The target is a winged helix-turn-helix transcriptional regulator from Paracoccus.

Target sequence: MPDATDRRILRQLLADPELPNAELAERAGVTPASLWRRLDRLREGGVIGGFEARIDWRKLGYEVQVSLRFTLDKTEPRAFDNFIAAARKVPEVTEIQTFLGSVDMRLSVIARDMAHWQQIYRESILTLPHVQDSDALMLVSTIKDVQELPL

Starting binder sequence: SRMRFFIGEYYFEKDYEGRFFFHDPDGNVEEIHSAEEMFEFALRFLREQGIKVSDEEIALLRRAAATGWMDEVVDAAMYVYNSH

This is the structural model for those sequences.
């Protein structure tokens, strides 16, 4: 289990993931040797999953983003598995989430423009299996997108 | 399947029979019967929301209406609304 010192390291790493190890150690209040051993343990234990690039899709020309919410026909025993398998095949779907409650599934979709969104909608979204109801919401902006856990 | 297209506190609904309805936050409902009617409705709605709809945005809505598919006009209206 990560201790208080590990949590300080993780907080500094989330704030600035490109810090040199010497500076990370200083900010976390540990020696470089302690930092190295703790980072190694956190990586081997899977607490640190790796590095991922954050891409601003709008600057790459993806000007349309849609959040889709679905309810599925739960009388079909394979509804979730079949829906997920189909959704995974859609390259423009960037997130797939399942829920307990009134919404069963959520997808995030990116598209270059309205024409591209319409193509994805007709070819890939309308064909998703076992859909009972769906809601489409156009994404306006993301106000906060950080990992700020109580560490 | 039934689908709701949210635009602010309002939404368009496509029911299981493919009919389109507009719902306001007070529960009033109006059926829209064609892509051309949807174009006129959406443009009026956007202007009533205080949006200065540009010539390019009107062209986007008109191209959507030319397909004959009401859901394309609705999608275009959502895009215009959320761009302002």
């Amino acid at each position: 289990m990560p201790d208080a010192t590990d949590r300080r390291i993780l907080r500094q790493l989330l704030a600035d993931p490109e810090l040199p190890n010497a500076e990370l150690a200083e900010r976390a209040g540990v020696t470089p040797a302690s930092l190295w051993r703790r980072l190694d343990r956190l990586r081997e234990g899977g607490v640190i999953g790796g590095f991922e690039a954050r891409i601003d899709w709008r600057k790459l020309g993806y000007e349309v983003q849609v959040s889709l919410r679905f309810t599925l026909d739960k009388t079909e025993p394979r509804a979730f598995d079949n829906f997920i398998a189909a959704a995974r095949k859609v390259p423009e779907v960037t997130e797939i989430q399942t829920f307990l409650g009134s919404v069963d599934m959520r997808l995030s979709v990116i598209a270059r423009d309205m024409a591209h969104w319409q193509q994805i909608y007709r070819e890939s979204i309308l064909t998703l299996p076992h859909v009972q109801d769906s809601d489409a919401l156009m994404l306006v902006s993301t106000i906060k997108d950080v990992q700020e856990l109580p560490l | 399947s039934r689908m709701r297209f949210f635009i602010g506190e309002y939404y368009f609904e496509k029911d299981y029979e493919g009919r389109f309805f507009f719902h306001d936050p007070d529960g009033n409902v109006e059926e829209i019967h064609s892509a051309e009617e949807m174009f006129e409705f959406a443009l009026r709605f956007l202007r009533e929301q205080g949006i200065k709809v540009s010539d390019e945005e009107i062209a986007l809505l008109r191209r959507a209406a030319a397909t004959g598919w009401m859901d394309e006009v609705v999608d275009a209206a959502m895009y215009v609304y959320n761009s302002h």

All structures and effects described here are computed rather than measured, with each effect reflecting how a structure prediction rates the interface.

The first mutant changes the binder's M to H at position 3 and R to T at position 4, and predicted binding is reduced. Both sit in the binder's first strand, which pairs with a target strand. In the starting design, M3 rests against target Y121, S134 and A136, while R4 makes backbone hydrogen bonds to S134 and A136 and a salt bridge to D135. The mutant has no reliable placement, and either substitution could be responsible.

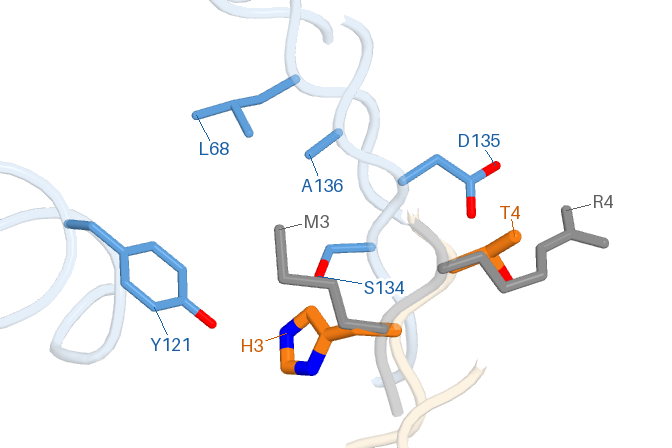
M to H at 3 and R to T at 4, overlaid on the starting pose near target Y121 and D135, with old side chains gray, new ones orange and target residues blue. The close-ups each come from a single predicted structure, whose polar contacts are dashed; some don't hold up in repeat predictions, and the text doesn't count them.

Changing R to L at both positions 2 and 4 is predicted to weaken binding. Binder R2 pairs its backbone with target Q132 and S134 and forms a salt bridge with D133. Leucine can still pair as a strand but offers no charge to D133 or D135, which may explain why the pose becomes uncertain.

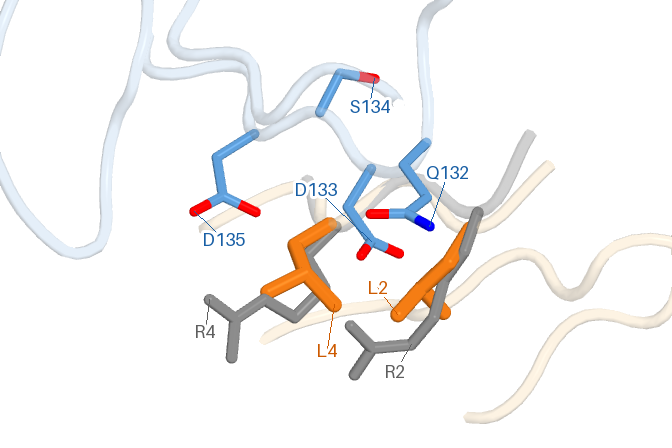
R to L at 2 and 4, overlaid on the starting pose beside target D133 and D135.

R to L at position 4 alone is also expected to hurt, again leaving no dependable pose. This substitution is damaging by itself, and since neither threonine nor leucine can form the salt bridge to target D135, the positive charge probably matters.

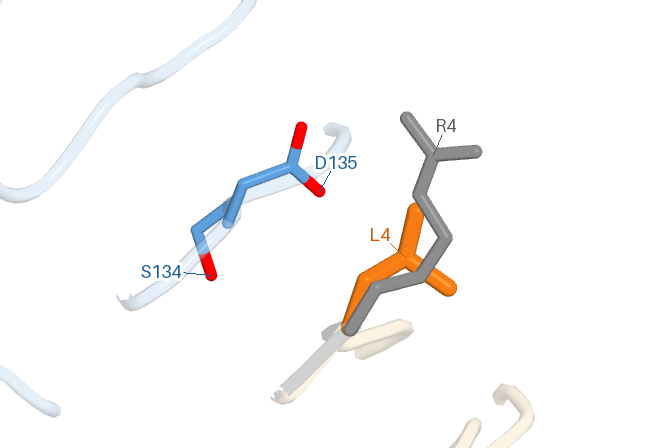
R to L at 4, overlaid on the starting pose beside target S134 and D135.

With E to P at position 72 and D to E at position 75, both in the binder's third helix, predicted binding is essentially unchanged. P72 trades the salt bridge with target R122 for a backbone hydrogen bond to Q118. E75 lacks the hydrogen bond D75 made to target W117, and lies against W117 and Y121 instead of W117 and Q118. Gains and losses may cancel, and the starting design remains the current lead.

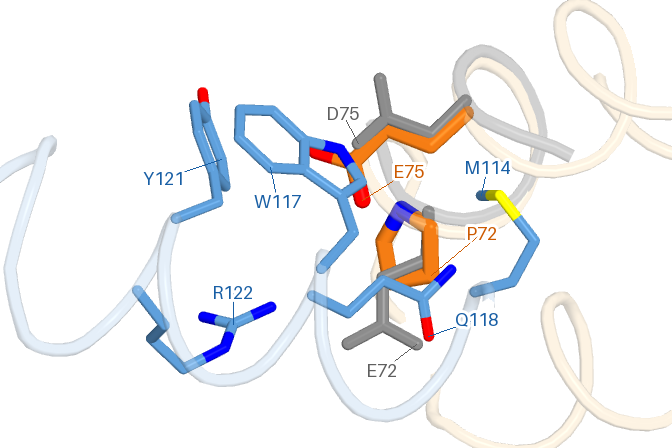
E to P at 72 and D to E at 75, with target W117, Q118, Y121 and R122.

M to S at position 3 with F to V at position 6 is predicted to destabilize the complex. Binder F6 lies against target D135 and L137, and its backbone bonds to A136. No clear pose emerges, perhaps because the smaller side chains cover less of the target.

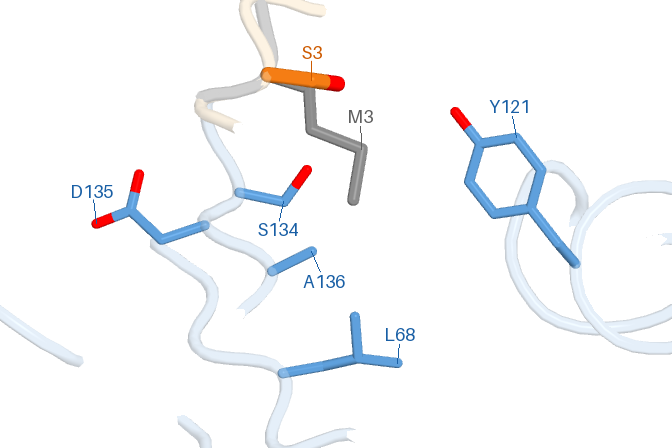
M to S at 3, overlaid on the starting pose near target Y121, S134 and A136.

The mutant with R to I at position 2 and D to E at position 71 is predicted to bind more weakly. Isoleucine cannot form the salt bridge to target D133, and glutamate lengthens a side chain that sits against target Y121. The placement is unreliable, and the effects cannot be separated.

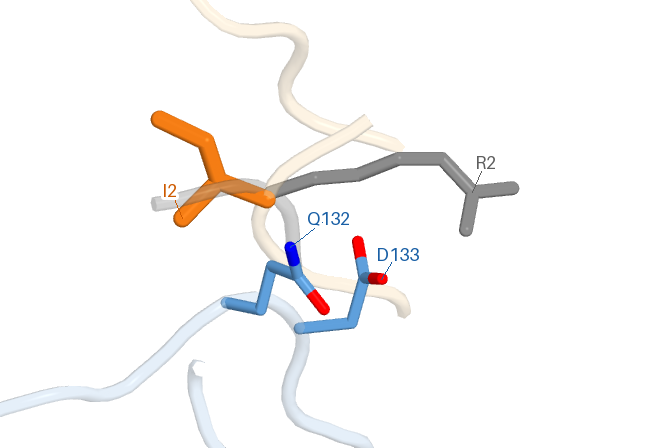
R to I at 2, overlaid on the starting pose beside target Q132 and D133.

F to L at position 6 and D to G at position 71 together reduce predicted binding and leave the pose unresolved. Losing the ring beside target L137 could be costly. So could glycine, which removes the side chain facing target Y121 and tends to loosen a helix.

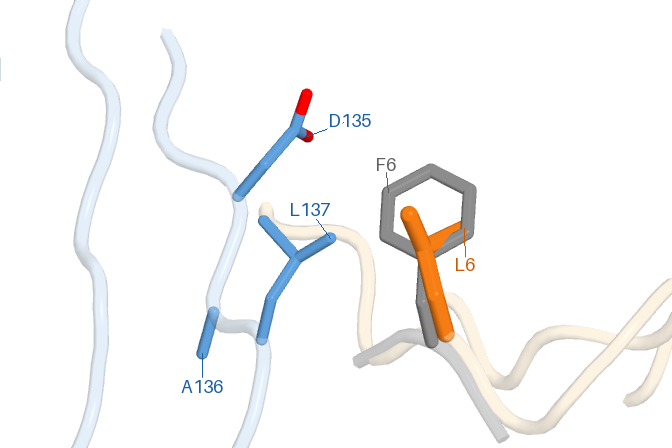
F to L at 6, overlaid on the starting pose beside target D135, A136 and L137.

R to Q at position 2 is predicted to weaken binding. Glutamine is long and polar, yet the mutant has no settled pose. Like leucine and isoleucine it is neutral, which suggests that target D133 needs a positive partner.

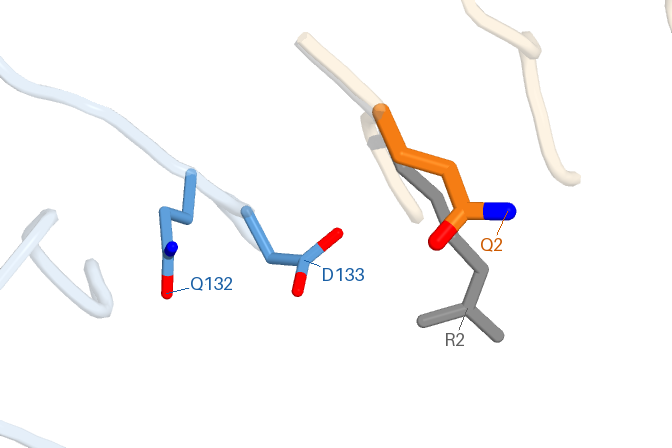
R to Q at 2, with target Q132 and D133.

F to I at position 5 combined with M to L at position 78 is expected to hurt. Binder F5 only grazes target Y121 and A136, while M78 in the third helix nestles against L137 and M138. Both positions stay hydrophobic, so shape may matter, either at the interface or within the binder, but the uncertain pose cannot show which.

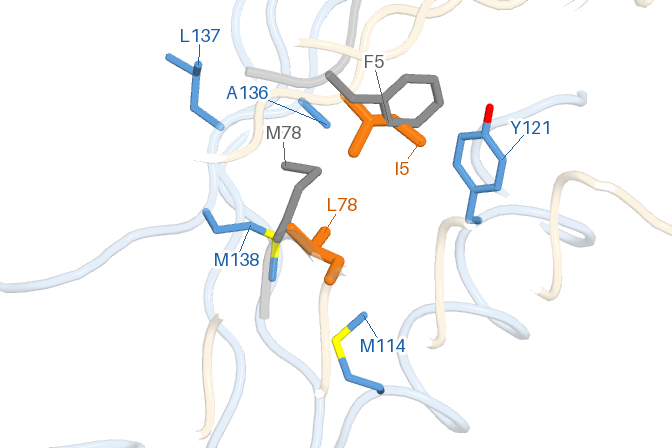
F to I at 5 and M to L at 78, with target Y121, A136, L137 and M138.

For S to V at position 1, predicted binding is reduced and the placement becomes doubtful. Binder S1 touches target V131, which would seem a reasonable neighbor for valine, so the contacts do not explain this result.

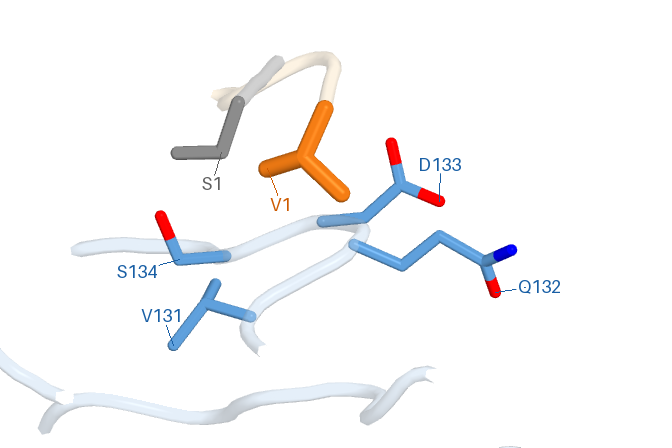
S to V at 1, overlaid on the starting pose near target V131 and Q132.

M to Q at position 78 is predicted to destabilize the complex, with no convincing pose. A polar amide probably suits the nonpolar target L137 and M138 less well than methionine does.

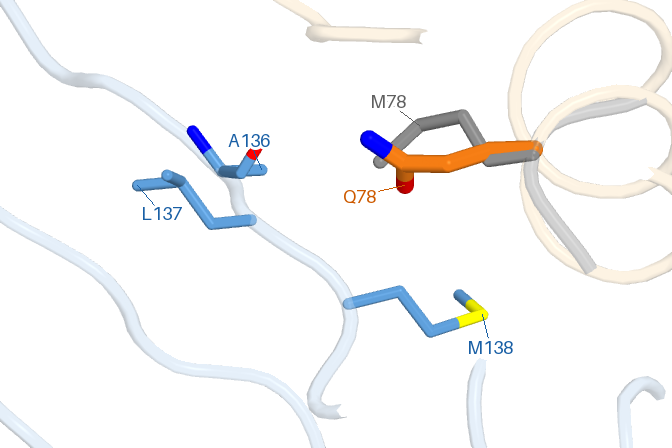
M to Q at 78, overlaid on the starting pose beside target L137 and M138.

The mutant with E to K at position 72 is predicted to bind more weakly and cannot be placed reliably. It puts a positive charge where a salt bridge to target R122 had been. Neutral proline was tolerated here alongside E75, so repulsion is a likelier cause than loss of the bridge alone.

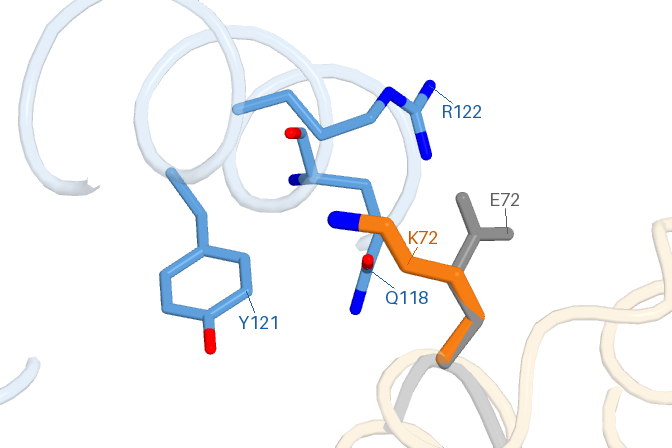
E to K at 72, overlaid on the starting pose near target Q118 and R122.

With E to D at position 72, predicted binding is improved. D72 keeps the salt bridge to target R122 and the contact with Q118, and adds a backbone hydrogen bond to Q118. Binder R2 also gains a backbone hydrogen bond to target S134. The shorter acid may let the helix sit more snugly, and this mutant becomes the current lead.

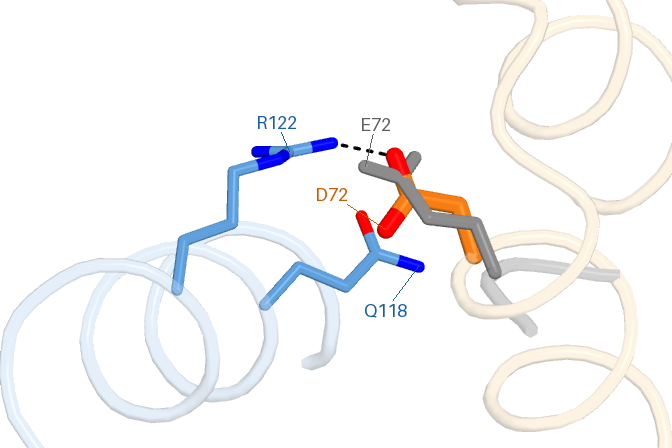
E to D at 72, with target Q118 and R122.

On that background, Y to F at position 16 with Y to V at position 79 is predicted to weaken binding. Binder Y16, in a loop, hydrogen bonds to target D133 and the backbone of Q132, and phenylalanine lacks the hydroxyl for this. Valine is much smaller than Y79, which covers target V64, M114 and M138. Either loss could account for the uncertain pose.

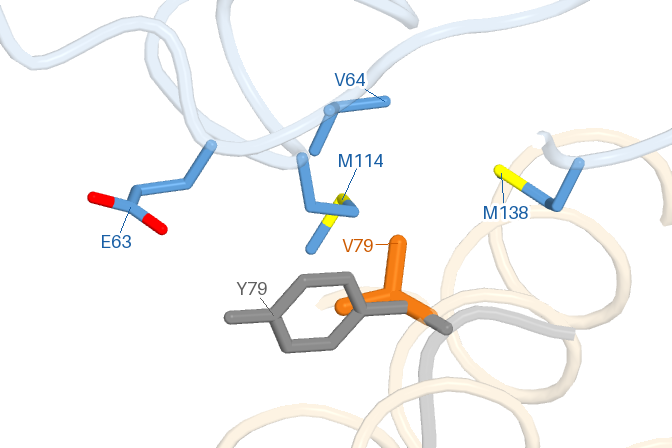
Y to V at 79, with target V64, M114 and M138.

D to R at position 72 is expected to hurt greatly, leaving no trustworthy pose. As with lysine, a positive side chain replaces the acidic partner of target R122, which supports the idea of repulsion.

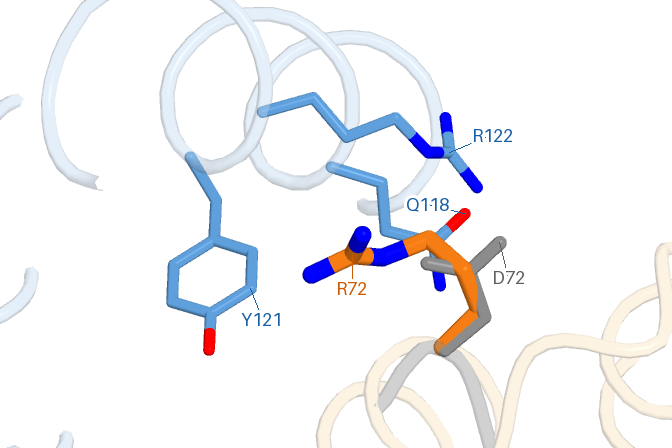
D to R at 72, overlaid on the current lead's pose near target Q118 and R122.

A to L at position 42 together with D to F at position 75 is predicted to strengthen binding greatly. Position 42, in the binder's first helix, makes no lasting target contact before or after. D75 lay against target M114 and W117 and hydrogen bonded to W117, whereas F75 packs against W117, Y121 and A136, a largely nonpolar site that plausibly prefers a ring to a charge.

Elsewhere, binder S1 reaches target Q132 and binder N82 bonds to the backbone of target M138. The backbone bonds gained with D72 disappear, as does the contact of binder F5 with target Y121. The contacts point to F75, although an indirect contribution from L42 cannot be excluded. Both substitutions join D72 in the current lead.

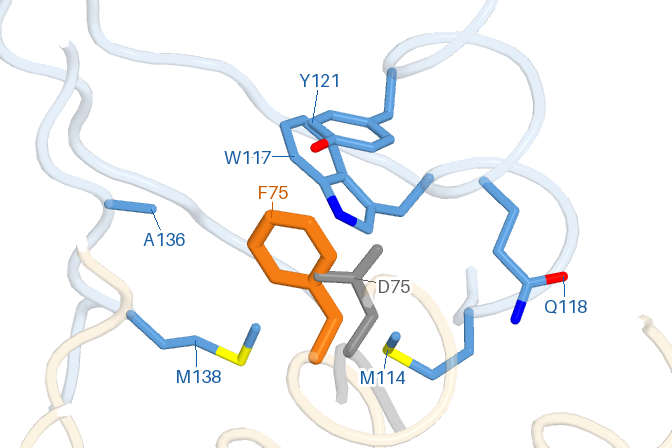
D to F at 75, with target W117, Y121 and A136.

L to Y at position 60 sharply reduces predicted binding. L60, in the binder's second helix, rests on target M114, but Y60 makes no persistent target contact. The larger, more polar ring probably does not fit the space.

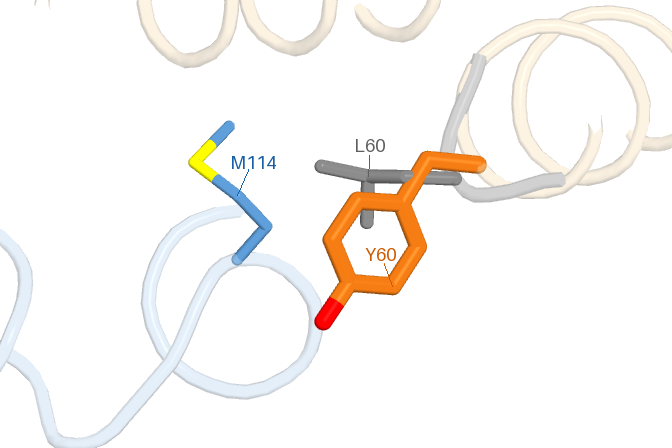
L to Y at 60, with target M114.

F to V at position 75 is predicted to destabilize the complex severely. V75 touches target W117 and Q118 but does not reach Y121 or A136. Binder M3 loses target Y121, and binder N82 loses its bond to target M138. The R2, F5 and D72 contacts that vanished when F75 and L42 arrived all return, without compensating. Because L42 is still present, this mutant shows that the identity of residue 75 matters, and suggests that a small hydrophobic group is not enough.

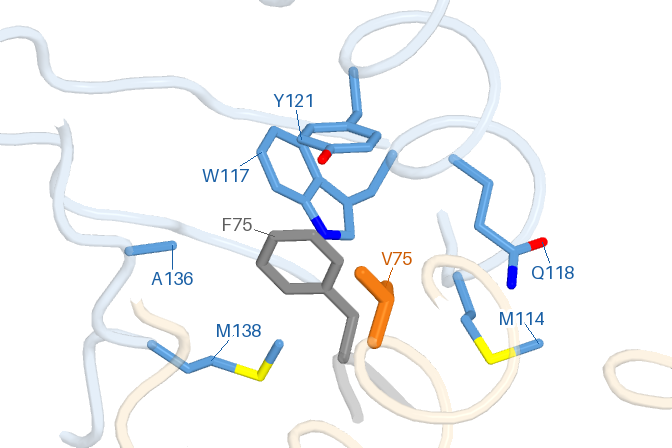
F to V at 75, with target W117, Q118, Y121 and A136.

The best design overall carries A to L at position 42, E to D at position 72 and D to F at position 75. It has a confidently modelled interface and is predicted to bind far more tightly than the starting design.

Final binder sequence: SRMRFFIGEYYFEKDYEGRFFFHDPDGNVEEIHSAEEMFEFLLRFLREQGIKVSDEEIALLRRAAATGWMDDVVFAAMYVYNSH

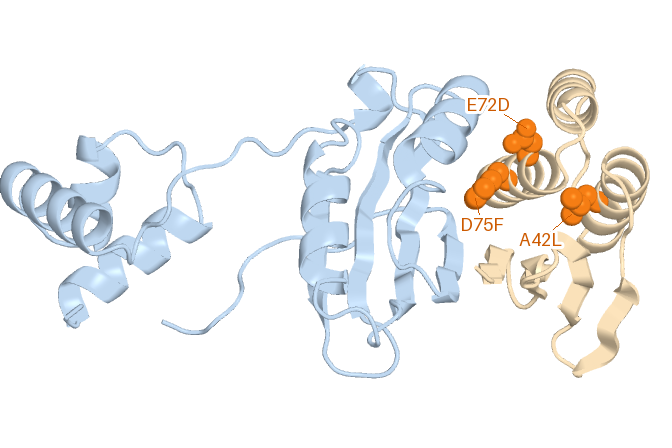
The final complex, with the target pale blue, the binder pale orange and the side chains that differ from the start as orange spheres.

The predictions favor a binder that pairs a strand with target Q132 to A136 and presents arginines at positions 2 and 4 to target D133 and D135. On the third helix, they favor a large aromatic at 75 against target W117, Y121 and A136, a short acid at 72 facing target R122, and methionine at 78 against target L137 and M138. Leucine at 60 suits target M114, and serine is preferred to valine at 1. Binder M3, F5, F6, Y16, D71 and Y79 are reasonable to keep, though they were changed only in pairs. The substitutions to avoid are neutral residues at 2 or 4, a positive charge at 72, a small side chain such as valine at 75, a polar one such as glutamine at 78, and tyrosine at 60.